A nanobody against the helix and loops of ArsD

A valine at the end of a helix, just ahead of a pair of glycines, was the most distinctive residue of this site, offering both a greasy side chain and an accessible backbone. It belonged to the target, ArsD, an arsenite efflux metallochaperone from Bacillota. The binder was a nanobody of 121 residues. All structures and outcomes were computed, with each verdict on binding drawn from a prediction of the interface and none from measurement.

Target: MMKIEIYEPAMCCSTGVCGANVDKELLRISTIVDKLQGKGIDIERFNLSSTPSAFVNNAEVARLLVGGKQILPITLINGKVVKTAGYPTDLEINELIGE

Starting binder: QVQLQESGGGLVQAGGSLRLSCAASRSISNVLVENWYRQPPGMQRELVATIFLNDITNYADSVKGRFTISRDRARNTVYLQMNSLKPEDTGVYYCNAIATGRDGYTLDSYWGQGTQVTVSS

Predicted starting complex, target first:
């Protein structure tokens, strides 16, 4: 079973709609995540401000944090890093899930 | 502005021990990772030891079993206990902390000025 994990920078909300502000990239990724969850794909999102422990409890993510580089967001599929410093594009997601 | 200050360096005979301290001038919010680096003479800075927010540690192969990283959160201080020192451990030792940045997207890196460790044969 495929498992997707997204480790995200600190934000006011994960939907991309924070009061009057709309973050198009967050709206896009939230829409895709909802769609994939509707298909039964196991997807979890971790936010640095609300769940900082998650970032150090995952060994692959923790290793990337050591250098202090701009590496967020980080996407993993089945425990392997597939994207850093940005969310996957729609095309990348389709390829990663076999569509 | 947060400042990191190393202390405890000095001259020591091979086989001896030193304990380095890295004190923060005030508590750093949302620290994820704390590191010790060293720069041997004429070489690039290299990672020596890491302690994560969850207290898991990691060490360079060259120091495993001889060095121990630890911290005292109440004192805003990170330590490096160095035992069984070798001449190859000679260098400037730097502490480093990685925390969330002000905008939430960046990781901020804080560095000390370094402390000299010299191990004589």
């Amino acid at each position: 079973m495929m498992k997707i994990e997204i480790y995200e920078p600190a934000m006011c909300c994960s939907t991309g709609v924070c009061g009057a502000n709309v973050d198009k990239e967050l709206l896009r990724i939230s829409t895709i995540v909802d769609k994939l969850q509707g298909k039964g794909i196991d997807i979890e999102r971790f936010n640095l401000s609300s769940t900082p422990s998650a970032f150090v409890n995952n060994a692959e993510v923790a290793r990337l944090l050591v250098g202090g580089k701009q590496i967020l967001p980080i996407t993993l599929i089945n425990g392997k890093v597939v994207k850093t410093a940005g969310y996957p594009t729609d095309l990348e997601i389709n390829e990663l899930i076999g569509e | 502005q947060v400042q990191l200050q190393e202390s405890g360096g000095g001259l020591v005979q091979a086989g001896g021990s030193l304990r380095l301290s890295c004190a923060a001038s005030r508590s750093i919010s949302n620290v994820l990772v704390e590191n010790w680096y060293r720069q041997p003479p004429g070489m690039q800075r290299e990672l020596v030891a890491t302690i994560f927010l969850n207290d898991i540690t990691n060490y360079a192969d060259s120091v495993k079993g001889r060095f121990t990283i630890s911290r005292d959160r109440a004192r805003n201080t990170v330590y490096l206990q160095m035992n069984s020192l070798k001449p190859e451990d000679t260098g400037v030792y730097y502490c480093n902390a990685i925390a969330t940045g002000r905008d939430g997207y960046t990781l901020d890196s804080y560095w000390g000025q370094g402390t000299q460790v010299t191990v004589s044969s």

Numbering ran sequentially along each chain, without an antibody scheme. That valine, target V66, initially lay against binder V33, L47 and F52, while binder N35 hydrogen-bonded to its backbone. CDR2 covered the target's helical V56, and CDR3 reached the loops around A10, L48 and G68.

The first round, L107→Y in CDR3, left the binder's predicted hold looser than that of the starting design. Leucine had rested on target G68. Tyrosine added L65, K69 and L72 and a backbone hydrogen bond to Q70, so the wider contact did not explain the loss. Leucine stayed.

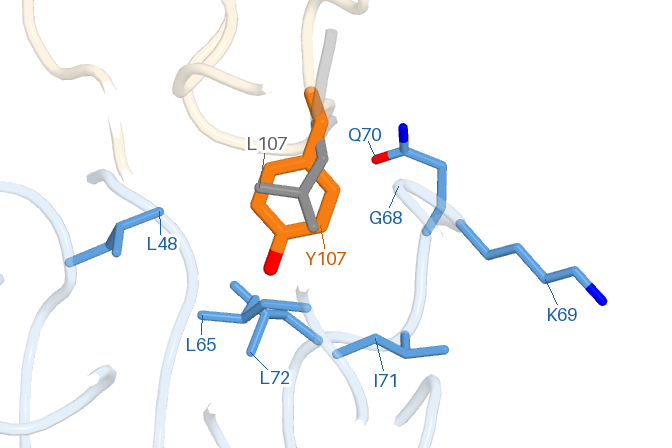
L107→Y near target L65, G68, K69, Q70 and L72, with the old side chain gray, the new one orange and target residues blue. Throughout, dashed lines are the polar contacts of just the one model drawn; a bond that most other predictions lack is treated as absent in the text.

For I56→R in CDR2 with S109→N in CDR3, predicted binding was higher. Neither original residue had made steady contact. The arginine hydrogen-bonded to the backbone of target V56, and the asparagine grazed G67 and G68. Longer polar side chains plausibly suited the exposed backbone at these margins, though neither mutation could be credited alone. Both entered the running best.

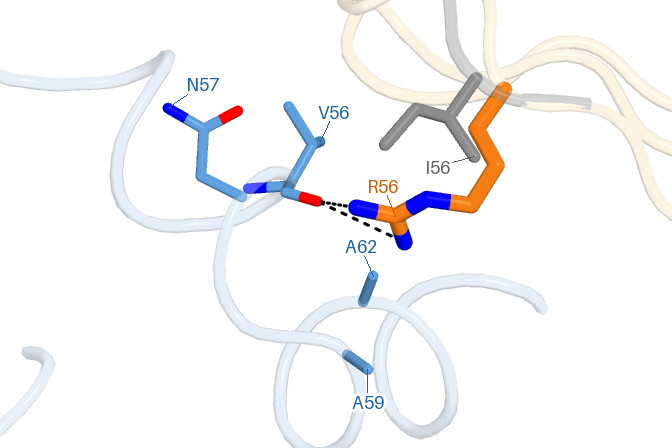
I56→R beside target V56, N57, A59 and A62.

Together, F52→V in CDR2 and I98→L in CDR3 pushed predicted binding sharply downward. Phenylalanine had spanned target V56, A62 and V66, and isoleucine had lain against G68. The variant had no reliable pose and was dropped. Valine may have been too short to bridge that nonpolar surface, but the change in branching at binder position 98 could also have mattered.

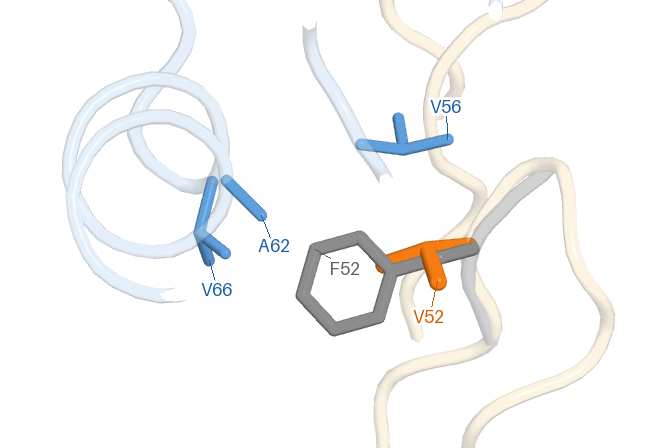
F52→V laid onto the earlier design's pose, with target V56, A62 and V66.

L53→V in CDR2 and G104→Q in CDR3 probably left the modelled binder attached far less tightly. Leucine had covered target V56, and glycine had shared a backbone hydrogen bond with A10. No dependable arrangement emerged. A shortened nonpolar contact or a new side chain in a close backbone approach might have been responsible, and neither mutation was kept.

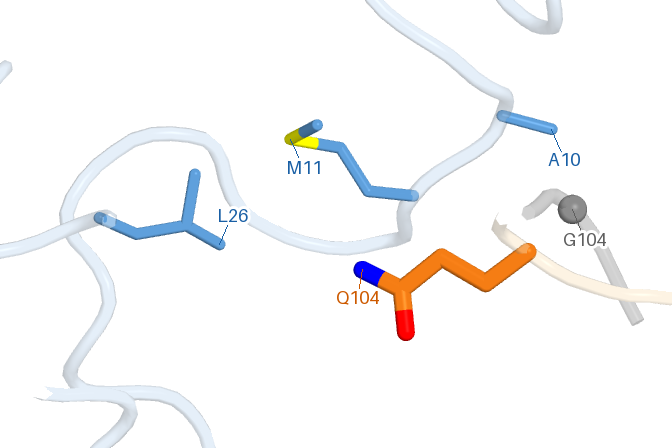
G104→Q with target A10, M11 and L26.

Grafting Y105→D and L107→F onto CDR3 of the running best greatly loosened its predicted grip. Previously, tyrosine had leaned on target P9 and the leucine's backbone had bonded to Q70. The binder now sat differently, with aspartate making no steady contact and phenylalanine against K24 and R28. These contacts belonged to a displaced pose and gave little guidance about the original site. The pair was discarded.

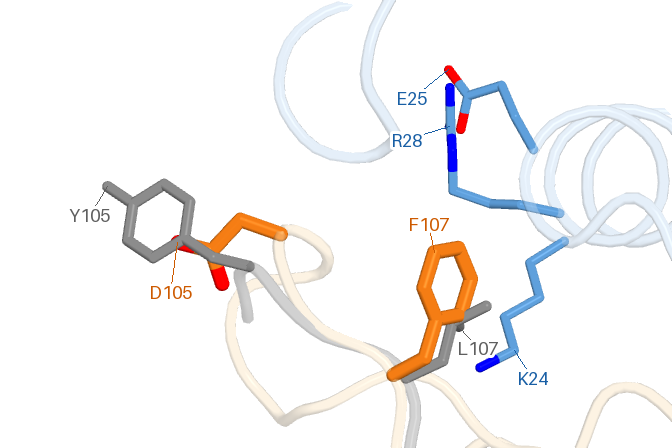
L107→F and Y105→D with target K24, E25 and R28, the old binder laid onto the new pose.

Carrying F52→L and N54→L in CDR2, the binder was severely impaired in predicted binding. Besides the ring across target V56, A62 and V66, it gave up an asparagine that had touched V56 and hydrogen-bonded to its backbone and to N57. A leucine side chain cannot form such bonds, which may partly explain why the model could not place the variant securely. Both original residues remained.

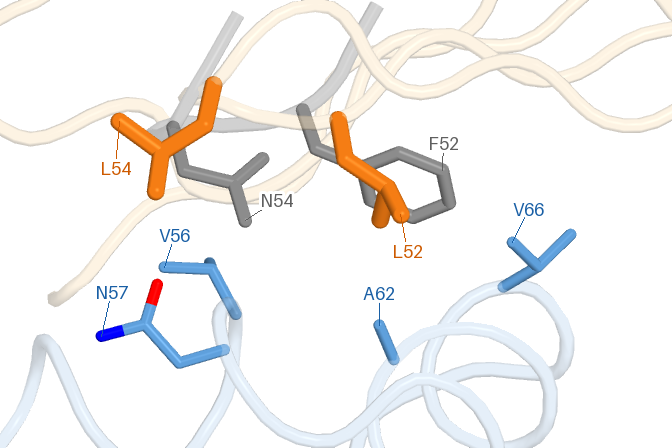
F52→L and N54→L near target V56, N57, A62 and V66.

R56→P in CDR2 with Y105→P in CDR3 left the computed hold much looser than that of the running best. Arginine had bonded to the backbone of target V56 and tyrosine had met P9, whereas the variant found no convincing pose. Proline restricts the backbone and lacks an amide hydrogen, so either loop may have been distorted. Neither proline was retained.

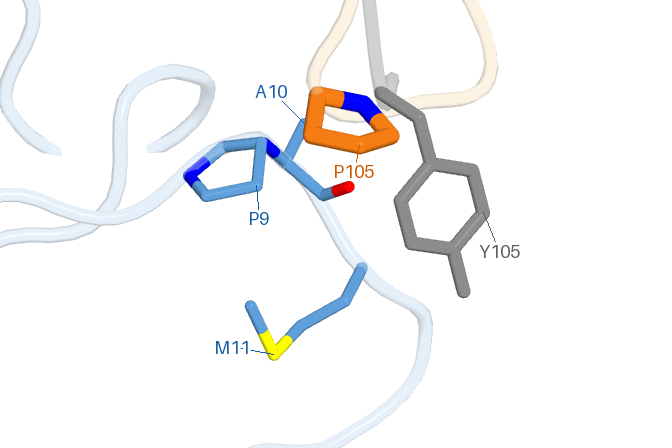
Y105→P laid onto the earlier design's pose, with target P9, A10 and M11.

For F52→Y and L53→F in CDR2, predicted binding was far lower. Tyrosine still met target V56, A62 and V66, and the new phenylalanine still met V56, so the contacts offered no explanation. An added hydroxyl on a nonpolar surface or extra bulk beside it might have spoiled the fit. The running best stood.

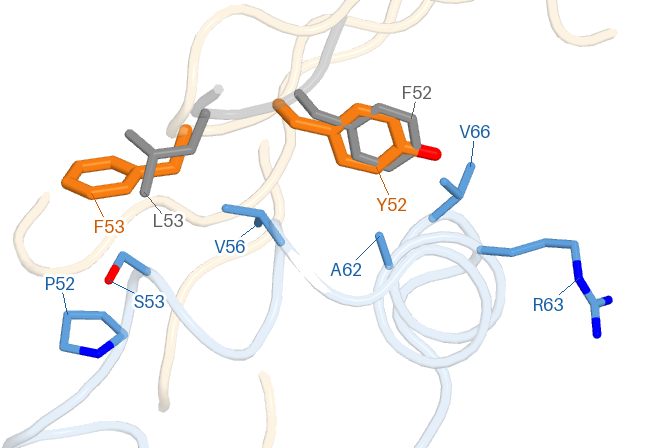
F52→Y and L53→F against target P52, V56, A62 and V66.

On its own, L53→I in CDR2 moved predicted binding downward. Isoleucine touched target V56 as leucine had, and binder L32 gained contact with L65, but binder N54 lost its hydrogen bond to the V56 backbone. Branching nearer the main chain may have nudged the neighbouring asparagine out of position. Leucine was kept.

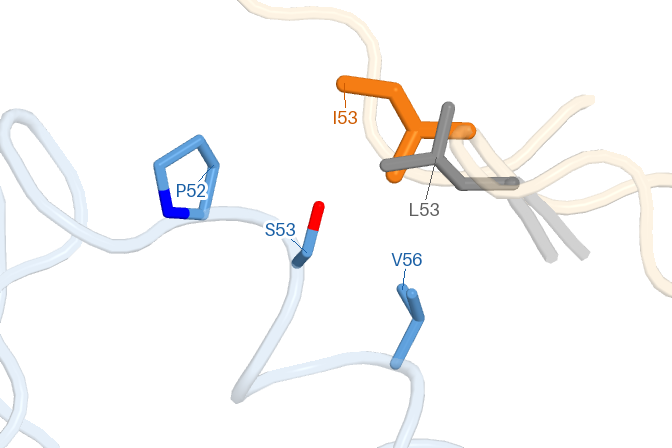
L53→I beside target P52, S53 and V56.

In the next round, Y105→S in CDR3 probably left the modelled binder attached more tightly. Tyrosine had pressed on target P9, while serine only brushed P9 and A10. The ring was evidently dispensable, and a small neutral residue may have let the loop settle more easily. The earlier aspartate and proline, each tested with another mutation, differed from serine in charge or backbone freedom. Serine joined the running best.

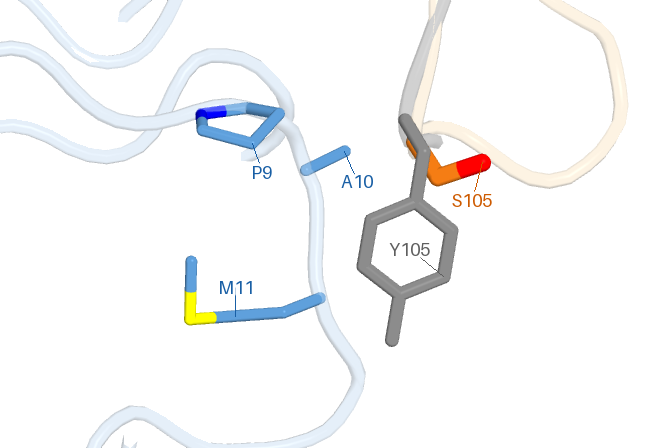
Y105→S near target P9, A10 and M11.

Adding N54→L in CDR2 and I98→F in CDR3 greatly weakened the predicted grip, and no trustworthy pose remained. The asparagine's bonds to target V56 and N57 were again forfeited, while a ring replaced the isoleucine against G68. A glycine lets a partner come close to the backbone, perhaps too close for phenylalanine here. The effects could not be separated, and both mutations were set aside.

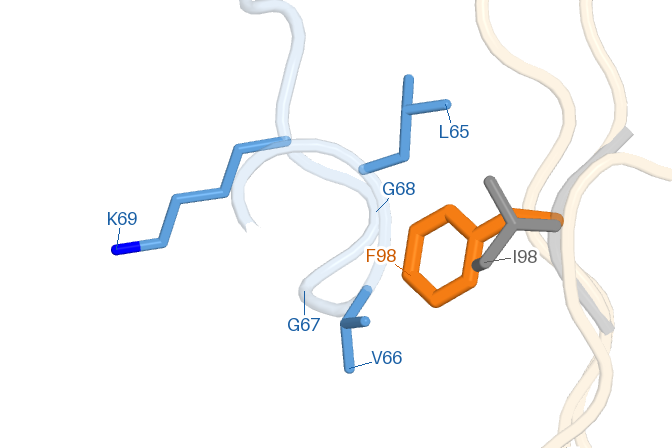
I98→F laid onto the earlier design's pose, with target L65, V66, G68 and K69.

With T100→S and D103→S in CDR3, the binder was improved in predicted binding. Serine at 100 preserved threonine's contact with target L48. Serine at 103 skimmed A10, M11 and C12, where aspartate had skimmed only A10. Shedding a methyl group or a charge near these largely nonpolar residues may have eased the approach. Both serines were carried forward.

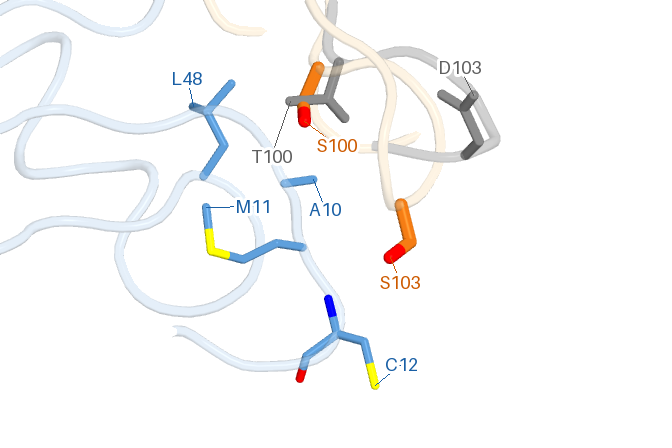
T100→S and D103→S with target A10, M11, C12 and L48.

L32→F in CDR1 with S100→E in CDR3 left the predicted hold far looser. Both original residues had rested on target L48, and the variant could not be positioned with confidence. Crowding that leucine with a ring, or placing a carboxylate against it, would be a reasonable cause. The pair was not adopted.

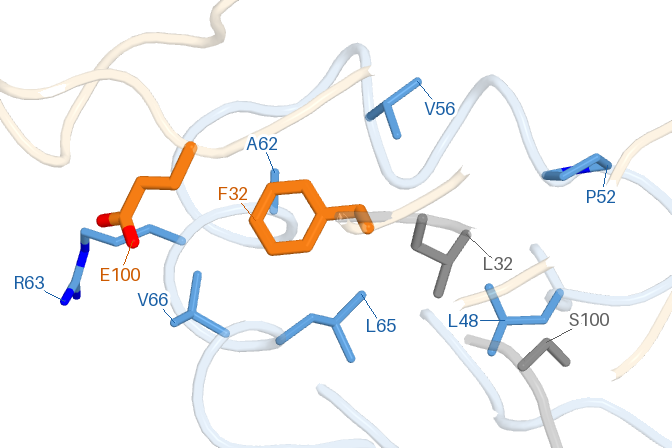
L32→F and S100→E near target L48, L65 and V66.

For T50→S with L53→I in CDR2, computed binding was much lower. Serine, like threonine, scarcely reached target V66. Isoleucine kept V56 but lost P52, which leucine had by then been touching. Binder R56 regained its lapsed bond to the V56 backbone, but binder N54 lost its own, and binder V33 left L65. The same asparagine bond had broken with L53→I alone, implicating the isoleucine, although the serine's share was unknown. Neither was kept.

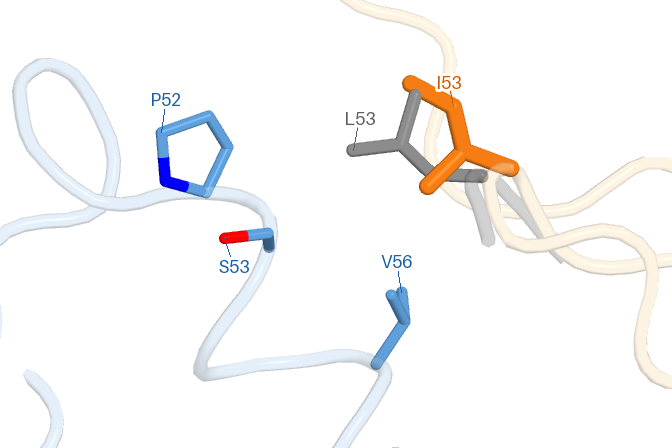
L53→I with target P52, S53 and V56.

R56→L in CDR2 and I98→W in CDR3 drove predicted binding steeply downward, leaving no credible pose. The arginine had been only lightly touching target V56, A59 and A62, while isoleucine had sat on G68. Tryptophan's bulk against that loop seemed the likelier difficulty, though it was never tested alone. The running best was unchanged.

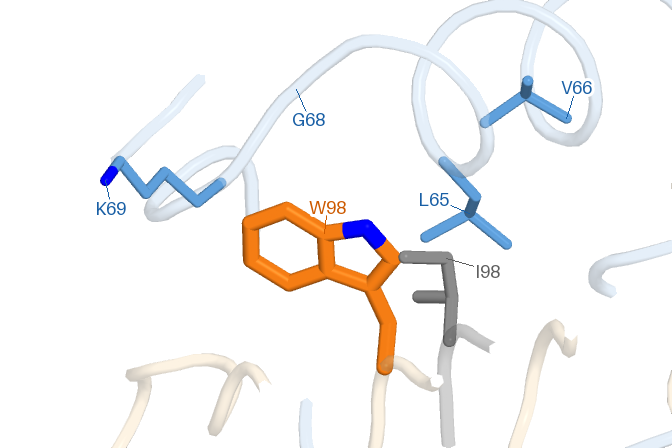
I98→W near target L65, V66, G68 and K69.

T106→W in CDR3 probably left the modelled binder attached less tightly. Threonine had lain against target Q70. Tryptophan reached P9 and L72 instead, and the backbone hydrogen bond between binder G104 and target A10 disappeared. The large ring may have shifted the loop at a cost its new packing did not repay. Threonine stayed.

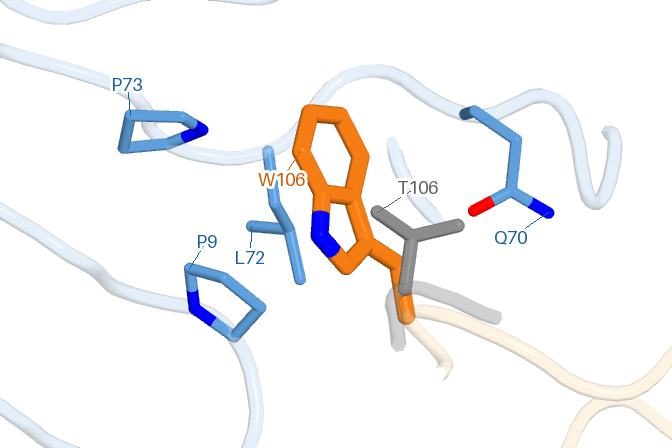
T106→W among target P9, Q70, L72 and P73.

Grafting G104→S onto CDR3 left the predicted grip about the same. Glycine's backbone bond to target A10 vanished, and serine made no steady contact. That bond thus appeared expendable, and its loss was unlikely to be the whole explanation for T106→W. With no clear gain, glycine was retained.

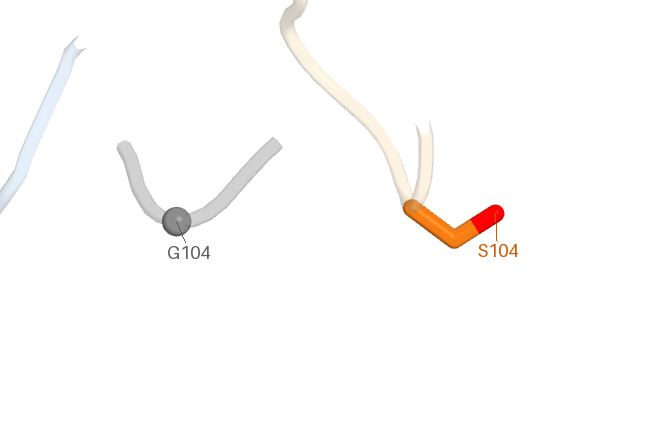
G104→S with the old binder laid onto the new pose and no target residue close enough to draw.

The best design overall came from the twelfth round and carried I56→R, T100→S, D103→S, Y105→S and S109→N. Its interface was modelled with confidence, and its predicted binding was far better than at the start.

Final binder: QVQLQESGGGLVQAGGSLRLSCAASRSISNVLVENWYRQPPGMQRELVATIFLNDRTNYADSVKGRFTISRDRARNTVYLQMNSLKPEDTGVYYCNAIASGRSGSTLDNYWGQGTQVTVSS

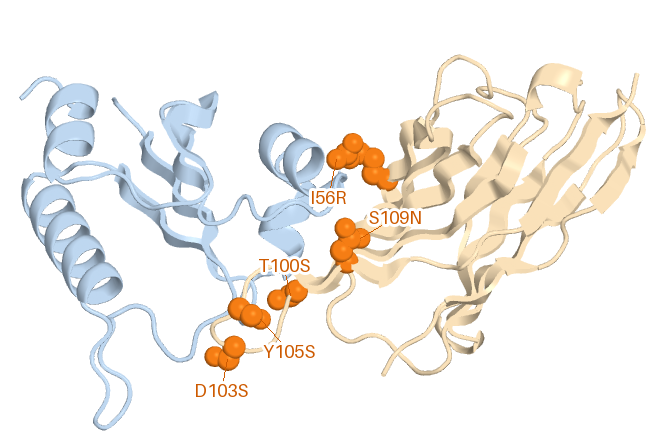
The whole final complex, with the target pale blue, the binder pale orange and side chains that differ from the start as orange spheres.

The predictions favored a closely fitted nonpolar cover over the target's helical surface, secured by hydrogen bonds. Binder F52 spanned V56, A62 and V66, L53 met P52 and V56, and V33 met L65 and V66. Asparagines at binder positions 35 and 54 bonded to the backbones of V66 and V56, the latter also reaching N57. The preference for leucine over isoleucine at 53 was shown directly, whereas the case for F52 and N54 rested on paired mutations.

Against the target's loops, the predictions favored modest side chains: binder L32 and S100 on L48, I98 on G68, T106 on Q70, and L107 on L65 and L72 with a backbone bond to Q70. Small neutral residues suited binder positions 103 to 105, and polar ones suited the margins at 56 and 109. Aromatic replacements at 106 and 107 were disfavored on their own, as were paired mutations bringing rings to 32 or 98, negative charge to 100 or 105, or prolines into the loops.